A phenylalanine flanked by two glycines marks one loop of the binding site on the target, a DUF2141 domain-containing protein from Pseudomonadota. The binder was a nanobody, numbered here sequentially along its chain, as is the target. Every complex was a computed model, and every binding outcome a prediction drawn from such models.

Target sequence: MARRLAGAALALSLMGASPVASLDVAVEGLRSAKGQLRVCLTADPKNFPACVDDARAVTRTVAAADRGLRLEGLAPGHYAIAVIHDANGNAKLDTFMGIPKEGFGFSRNPAIGFGPPKFTAAAFDLGADGGVQPVKMRYLL

Starting nanobody: QVQLVESGGGLVQAGGSLRLSCAASGSSPYYYVEGWYRQAPGKQRELVAAILLGALTTYADSVKGRFTLSRDNAKNTVYLQMNSLKPEDTAVYYCNVYNGKNYWGQGTQVTVSS

Here is the predicted structure of the unmutated complex.
Amino acid sequence: MARRLAGAALALSLMGASPVASLDVAVEGLRSAKGQLRVCLTADPKNFPACVDDARAVTRTVAAADRGLRLEGLAPGHYAIAVIHDANGNAKLDTFMGIPKEGFGFSRNPAIGFGPPKFTAAAFDLGADGGVQPVKMRYLL
Amino acid sequence: QVQLVESGGGLVQAGGSLRLSCAASGSSPYYYVEGWYRQAPGKQRELVAAILLGALTTYADSVKGRFTLSRDNAKNTVYLQMNSLKPEDTAVYYCNVYNGKNYWGQGTQVTVSS
Repeated sequence: MARRLAGAALALSLMGASPVASLDVAVEGLRSAKGQLRVCLTADPKNFPACVDDARAVTRTVAAADRGLRLEGLAPGHYAIAVIHDANGNAKLDTFMGIPKEGFGFSRNPAIGFGPPKFTAAAFDLGADGGVQPVKMRYLL
Repeated sequence: QVQLVESGGGLVQAGGSLRLSCAASGSSPYYYVEGWYRQAPGKQRELVAAILLGALTTYADSVKGRFTLSRDNAKNTVYLQMNSLKPEDTAVYYCNVYNGKNYWGQGTQVTVSS
């Protein structure tokens, strides 16, 4: 009796497919609340930070005034995040002499060095309990 | 150090097409910004197209809809597909990348005959 009831409870958990988690991306240090945040979440080192070549990557565009977003339905795993602040909301890059005016940031808030961080410097583990990933925005101009 | 090698320039008739390539060598496979600038005789160097973090693009108004910027991550190469070329597109085209410092290619000539 108890083993069947425990099995039924486990079966109900297994009926929900693989474990899923939620992740709060908390964006910090925005220069303004204008425009949009473009968010890339990926588990593929080759697709970081662009999120263009991996159909399993999660891409979102949200109002910058939201200061973040919640991502749901994620499998537990090893991920990295890149965020772009498109302050004028036109989905266009704006540069001064090759230097971007947009803000950007990465999970784990690695130091800004020569080029964007490698996946390993930005990667974090997401467990079944979910989590919060702060992302500090950086502006070069 | 980053070295940039442009190729694909040349002479083409108006209405024709060219594809410019910029192969980057160096320690980093990724840059904050990658793009193309051009300079016609007697004019200032101007932005043609650029991309931030492989994701957010811009094009000069004069080339929008005719030129397409793309990237091959495996080859660390940026392409500029130039369609419907006009005589006013005649210029030296320079590849540019930014990784904390600006790097420029030596330039490749594009000449569009009328």

In the starting model, the binder's Tyr32 in CDR1 lay against the target's Phe104, Gly115 and Pro116, and hydrogen-bonded to the backbone of Gly113 and Gly115. In CDR2, Leu53 met the target's Pro49, Ile84, Phe104, Phe106 and Pro116. In CDR3, Tyr98 rested on the target's Ile99, Pro100 and Leu140. This design was the first running best.

## Candidate 1: positions 54, 57 and 58

With glutamine in place of Gly54, glutamate in place of Thr57 and valine in place of Thr58, all in CDR2, predicted affinity was lower. Both threonines had engaged the target's Leu93, Thr57 through a backbone hydrogen bond. The binder now shifted and both contacts disappeared, with Val58 meeting the target's Glu102 instead. The other new residues only grazed the target, probably too little to compensate.

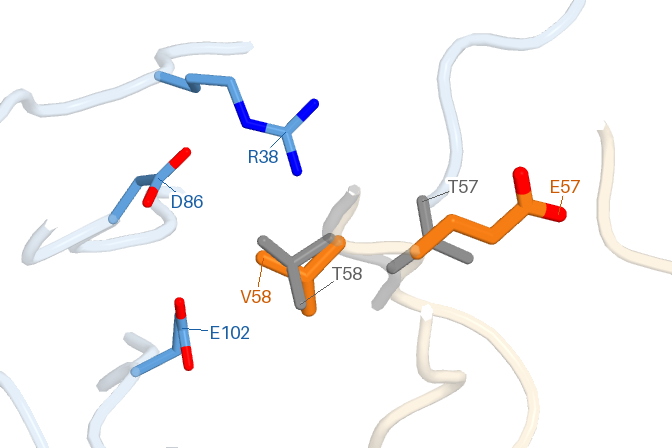
Valine in place of Thr58 and glutamate in place of Thr57 near the target's Arg38, Asp86 and Glu102, with old side chains gray (overlaid on the new pose), new ones orange and target residues blue. These views use one predicted model apiece and draw its polar contacts as dashes; only those that persist from model to model count as bonds in the text.

## Candidate 2: positions 53, 56 and 58

Phenylalanine in place of Leu53, arginine in place of Leu56 and aspartate in place of Thr58 were together predicted to be harmful. Phe53 kept the leucine's hydrophobic partners, and Arg56 and Asp58 each hydrogen-bonded to target backbone. However, Arg56 gave up broad packing, including that on the target's Ile84, and brought a positive charge close to the target's Arg38. Repulsion may have contributed.

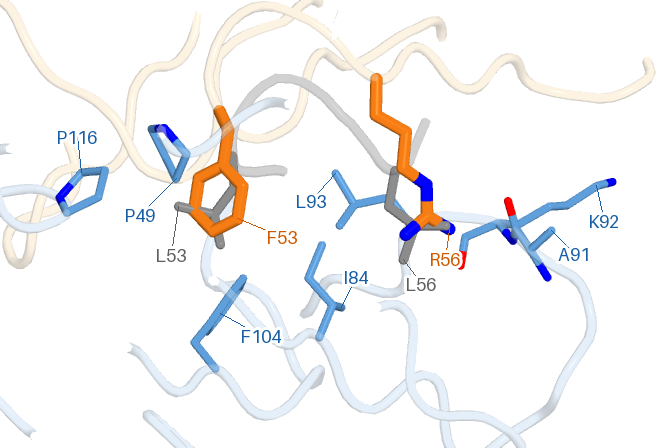
Phenylalanine in place of Leu53 and arginine in place of Leu56, with the target's Pro49, Ile84, Ala91 and Phe104.

## Candidate 3: positions 30, 32 and 98

Computed binding went down sharply with glutamate in place of Tyr30, valine in place of Tyr32 and phenylalanine in place of Tyr98. No reliable complex emerged. All three tyrosines had lain against target prolines, and valine in particular seemed too short to reproduce Tyr32's packing and hydrogen bonding.

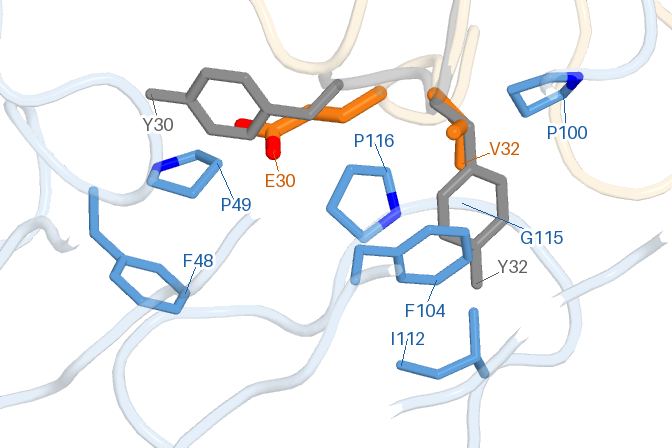
Valine in place of Tyr32 and glutamate in place of Tyr30, with the target's Pro49, Phe104 and Pro116.

## Candidate 4: positions 30, 31 and 54

A binder with proline in place of Tyr30, arginine in place of Tyr31 and serine in place of Gly54 was predicted to bind far more weakly. Its position on the target was uncertain. Of the old residues, only Tyr30 had made substantial contact, with the target's Pro49 and Pro116. Adding a proline and removing a glycine may also have distorted the binder's loops.

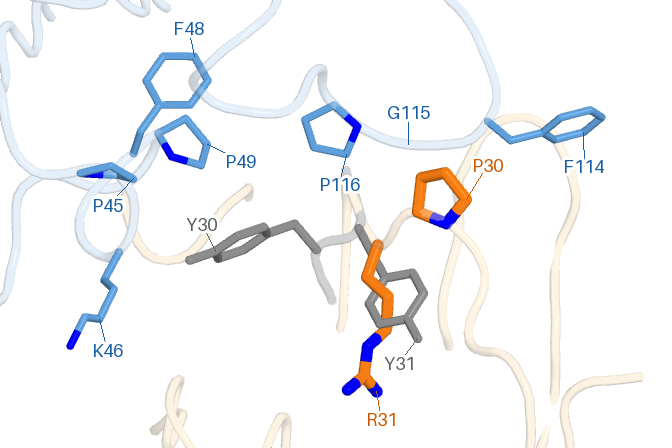
Proline in place of Tyr30 and arginine in place of Tyr31, overlaid on the earlier pose near the target's Pro49 and Pro116.

## Candidate 5: positions 31, 32 and 56

Arginine in place of both Tyr31 and Tyr32, with phenylalanine in place of Leu56, left predicted affinity much lower. The model settled on no dependable arrangement. A flexible, charged side chain was plausibly a poor substitute for Tyr32's ring against the target's Phe104, while the bulkier Phe56 may have fitted badly beside the target's Ile84.

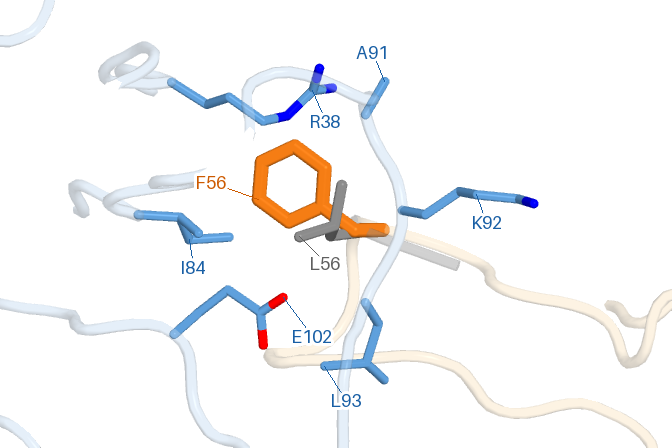
Phenylalanine in place of Leu56, overlaid on the earlier pose near the target's Arg38, Ile84 and Leu93.

## Candidate 6: positions 32, 50 and 98

Arginine in place of Tyr32, glycine in place of Ala50 and leucine in place of Tyr98 were predicted to be very harmful. The binder could not be placed with confidence. Its Ala50 had only brushed the target's Leu93, so the loss of two well-packed aromatic rings was the likelier cause.

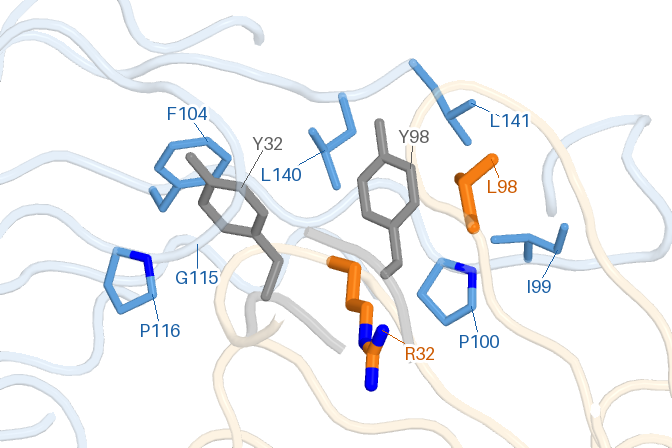
Arginine in place of Tyr32 and leucine in place of Tyr98, with the target's Ile99, Pro100, Phe104 and Pro116.

## Candidate 7: positions 52, 55 and 57

Computed binding went down with isoleucine in place of Leu52, leucine in place of Ala55 and isoleucine in place of Thr57. Leu55 reached further than alanine, to the target's Cys40, Pro49, Ala82 and Ile84. Yet the binder's residues 52, 56 and 57 all let go of the target's Leu93, and the backbone hydrogen bond there vanished. Extra hydrophobic bulk apparently did not repay these losses.

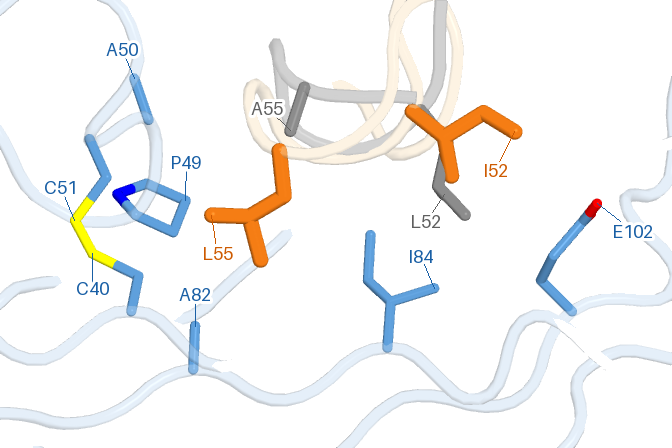
Leucine in place of Ala55 and isoleucine in place of Leu52, with the target's Cys40, Pro49, Ala82 and Ile84.

## Candidate 8: positions 30, 33 and 102

With lysine in place of Tyr30, glutamine in place of Val33 and serine in place of Asn102, the binder was predicted to bind more tightly. Lys30 still touched the target's Pro116 and hydrogen-bonded to the backbone of Phe48. Gln33 kept valine's contact with the target's Pro100 and added a bond to the backbone of Gly98. Ser102 preserved asparagine's bond to the backbone of the target's Met97.

Polar side chains long enough to reach exposed backbone may have suited these loops, although no replacement was tested alone. All three were carried forward in the new running best.

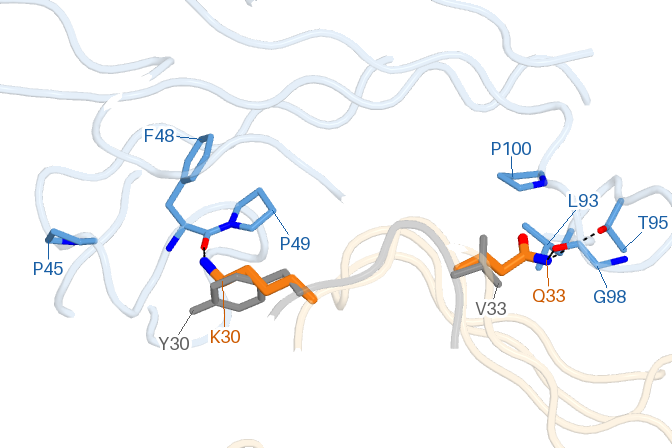
Lysine in place of Tyr30 and glutamine in place of Val33, with the target's Phe48, Gly98 and Pro100.

## Candidate 9: positions 31, 53 and 98

Predicted affinity was far lower with phenylalanine in place of Tyr31, arginine in place of Leu53 and tryptophan in place of Tyr98. No convincing complex formed in the model. Arginine would have put a charge in Leu53's hydrophobic surroundings, and tryptophan may have been too large to sit against the target's Ile99 and Pro100.

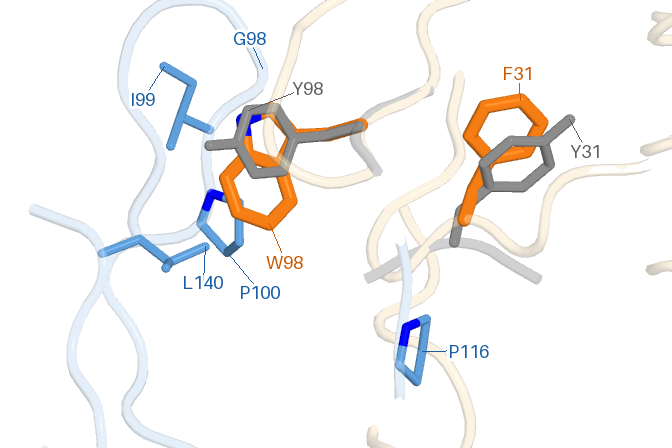
Tryptophan in place of Tyr98 and phenylalanine in place of Tyr31, overlaid on the earlier pose near the target's Ile99, Pro100 and Pro116.

## Candidate 10: positions 53, 54 and 102

Aspartate in place of Leu53, asparagine in place of Gly54 and leucine in place of Ser102 sent computed binding steeply down. The binding mode was unresolved. Burying a carboxylate beside the target's Phe104 and Phe106 would probably have been costly, and Leu102 had no hydroxyl to offer the backbone of the target's Met97.

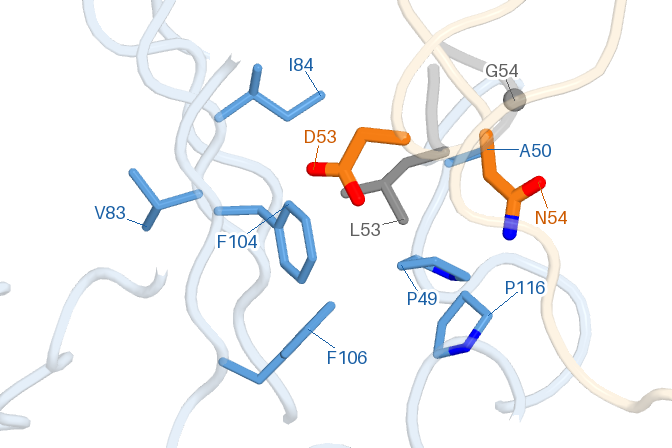
Aspartate in place of Leu53 and asparagine in place of Gly54, overlaid on the earlier pose near the target's Ile84, Phe104 and Phe106.

## Candidate 11: positions 31, 56 and 98

Much weaker binding was predicted for valine in place of Tyr31, proline in place of Leu56 and isoleucine in place of Tyr98. The model gave no trustworthy contacts. Proline may have bent CDR2 where leucine had met the target's Ile84 and Asp86, and isoleucine lacked the flat face that Tyr98 had presented to the target.

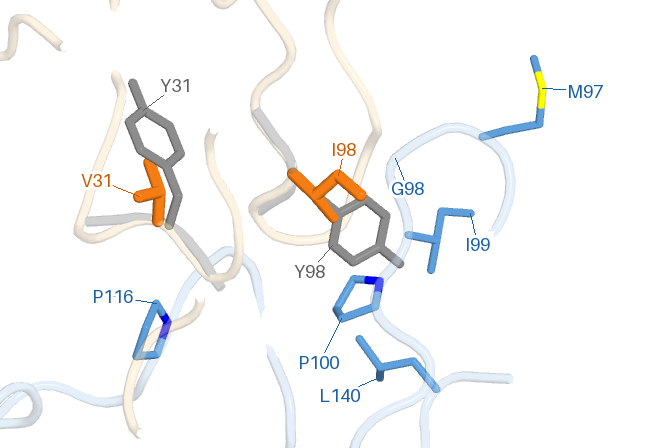
Isoleucine in place of Tyr98 and valine in place of Tyr31, overlaid on the earlier pose near the target's Ile99, Pro100 and Pro116.

## Candidate 12: positions 28, 98 and 101

Threonine in place of Ser28, phenylalanine in place of Tyr98 and arginine in place of Lys101 were predicted to be helpful. Phe98 retained the target's Ile99, Pro100 and Leu140, suggesting that the hydroxyl was dispensable. Arg101 lay against the target's Phe114, where lysine had made no steady contact in the running best, and a flat guanidinium group suits an aromatic partner. Residue 28 had no stable contact before or after.

Gln33 lost its backbone hydrogen bond, so the gain evidently did not depend on it. The three replacements were kept together as the running best.

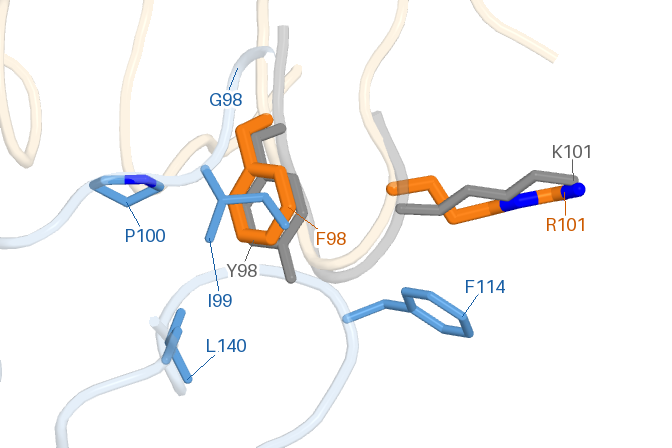
Phenylalanine in place of Tyr98 and arginine in place of Lys101, with the target's Ile99, Pro100, Phe114 and Leu140.

## Candidate 13: positions 31, 33 and 101

With proline in place of Tyr31, valine in place of Gln33 and lysine in place of Arg101, predicted affinity was lower. Each new residue kept its predecessor's target partner: Pro116 (marginally), Pro100 and Phe114, respectively. Elsewhere, the binder's Tyr32 lost the target's Leu140, but other contacts were gained, leaving the decline without a clear explanation.

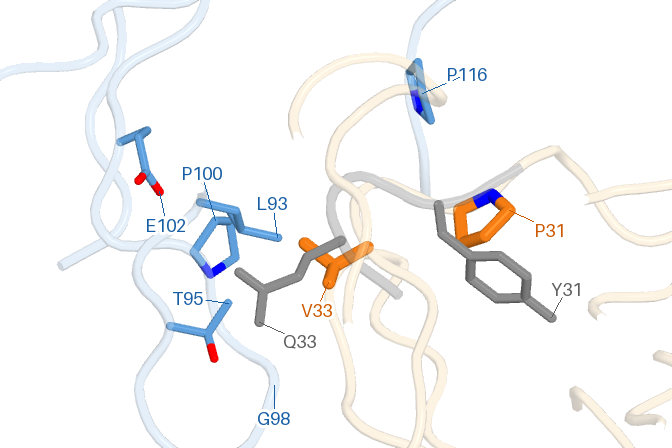
Valine in place of Gln33 and proline in place of Tyr31, with the target's Gly98, Pro100 and Pro116.

## Candidate 14: positions 53, 98 and 100

Glutamate in place of Leu53, tyrosine in place of Phe98 and aspartate in place of Gly100 were predicted to be severely harmful. The binder docked differently, with Glu53 hydrogen-bonding to the target's Thr42 and Tyr98 to the target's Arg60. Tyrosine had already fitted the original site, so the new negative charges were the stronger suspects.

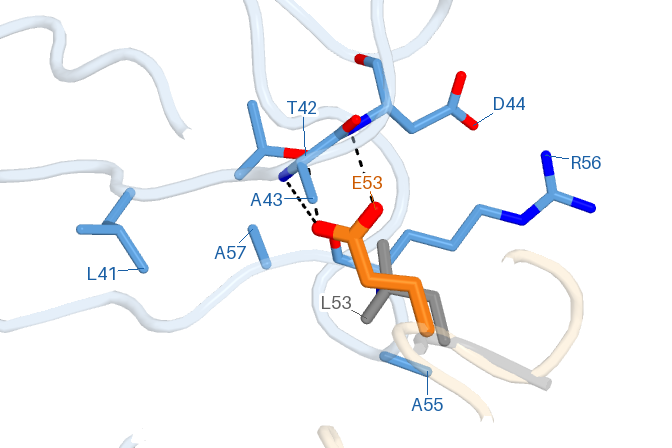
Glutamate in place of Leu53 near the target's Thr42, Ala43 and Arg56, with the old binder overlaid on the new pose.

## Candidate 15: positions 53, 98 and 102

Computed binding dropped greatly with phenylalanine in place of Leu53, serine in place of Phe98 and proline in place of Ser102. No pose was credible. Phe53 had been accommodated in candidate 2, which pointed toward CDR3. There, Ser98 offered little surface for packing, and Pro102 could not donate hydrogen bonds to the backbone of the target's Met97 and Gly98.

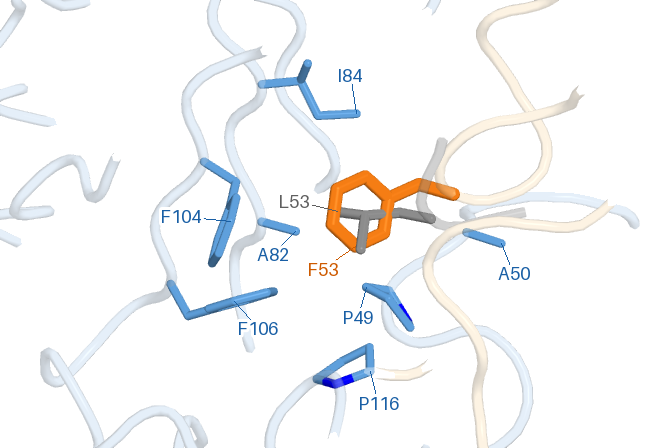
Phenylalanine in place of Leu53, with the target's Pro49, Ile84, Phe104 and Phe106.

## Candidate 16: positions 30, 32 and 53

A binder with isoleucine in place of each of Lys30, Tyr32 and Leu53 was predicted to bind far more weakly. Its placement was unreliable. Lys30 had become peripheral, but Tyr32 and Leu53 had both pressed on the target's Phe104, Phe106 and Pro116. Isoleucine is hydrophobic too, so shape and Tyr32's hydrogen bonds probably mattered as well.

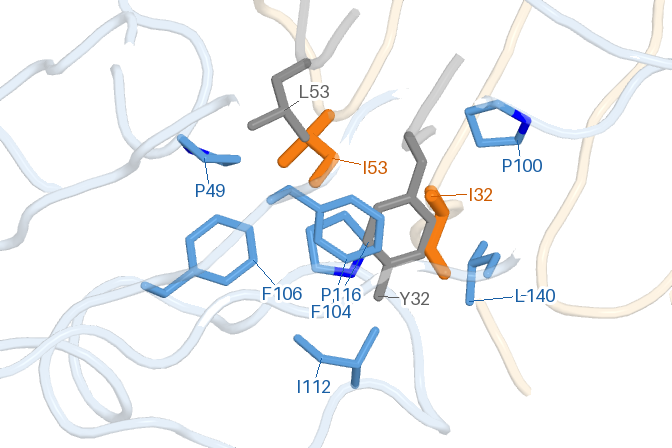
Isoleucine in place of Tyr32 and Leu53, with the target's Phe104, Phe106 and Pro116.

## Candidate 17: positions 32, 53 and 99

Glutamine in place of Tyr32, proline in place of Leu53 and isoleucine in place of Asn99 made predicted affinity much lower. The binder moved, bringing Gln32 and Pro53 against the target's Val58. Residue 99 lost its backbone hydrogen bond with the target's Gly115. Too little may have remained to hold the original site.

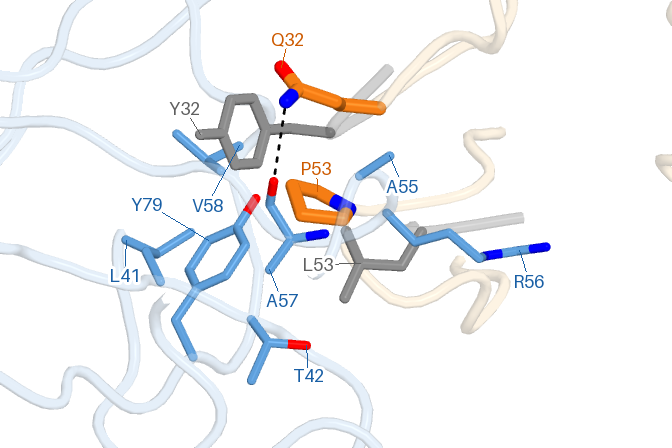
Proline in place of Leu53 and glutamine in place of Tyr32 near the target's Leu41, Val58 and Tyr79, with the old binder overlaid on the new pose.

## Candidate 18: positions 55, 56 and 100

Serine in place of Ala55, threonine in place of Leu56 and leucine in place of Gly100 brought a large fall in computed binding. In a different pose, Ser55 and Thr56 met the target's Asp44 and Ala43, having left its Ala50, Arg38 and Ile84. Lost nonpolar packing in CDR2, or crowding by Leu100 near the target's Phe114, could have been responsible.

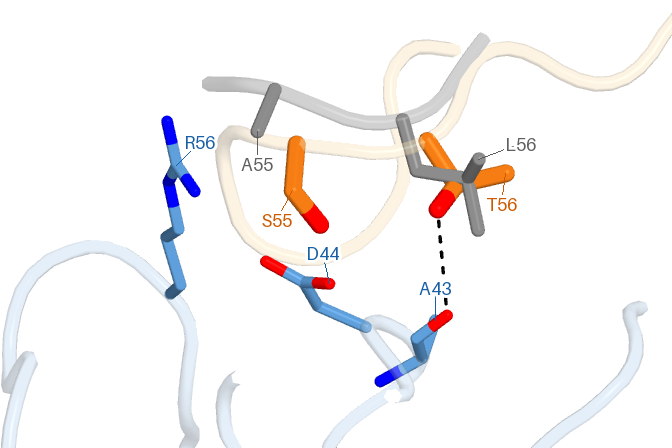
Threonine in place of Leu56 and serine in place of Ala55 near the target's Ala43, Asp44 and Arg56, with the old binder overlaid on the new pose.

## What the predictions favored

Candidate 12 was the best overall, carrying Thr28, Lys30, Gln33, Phe98, Arg101 and Ser102. Its interface was modeled with confidence, and it was predicted to bind far more tightly than the starting nanobody.

Final sequence: QVQLVESGGGLVQAGGSLRLSCAASGSTPKYYQEGWYRQAPGKQRELVAAILLGALTTYADSVKGRFTLSRDNAKNTVYLQMNSLKPEDTAVYYCNVFNGRSYWGQGTQVTVSS

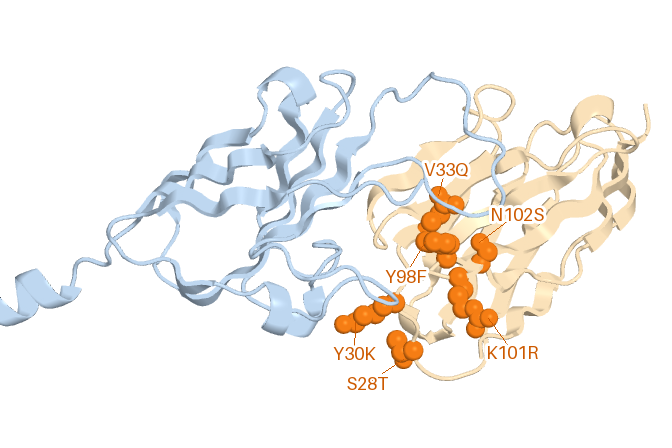
The whole final complex, with the target pale blue, the binder pale orange and side chains that differ from the start as orange spheres.

The predictions favored a hydrophobic center, with the binder's Tyr32 and Leu53 sharing the target's Phe104, Phe106 and Pro116. Tyrosine offered both a ring and hydrogen bonding to the adjoining loop's backbone. Leucines at binder positions 52 and 56 covered the target's Ile84, while position 98 suited phenylalanine or tyrosine against the target's Ile99, Pro100 and Leu140.

Around this center, the favored combination set Gln33 on the target's Pro100, Arg101 on its Phe114 and Ser102 against the backbone of its Met97 and Gly98, while Asn99 kept a backbone bond with the target's Gly115.

The predictions disfavored designs that removed the ring at binder position 32 or 98, put a charge at 53, placed arginine at 56 near the target's Arg38, or introduced proline into the binding loops. Because replacements always came in groups, these preferences remained inferences about the individual positions.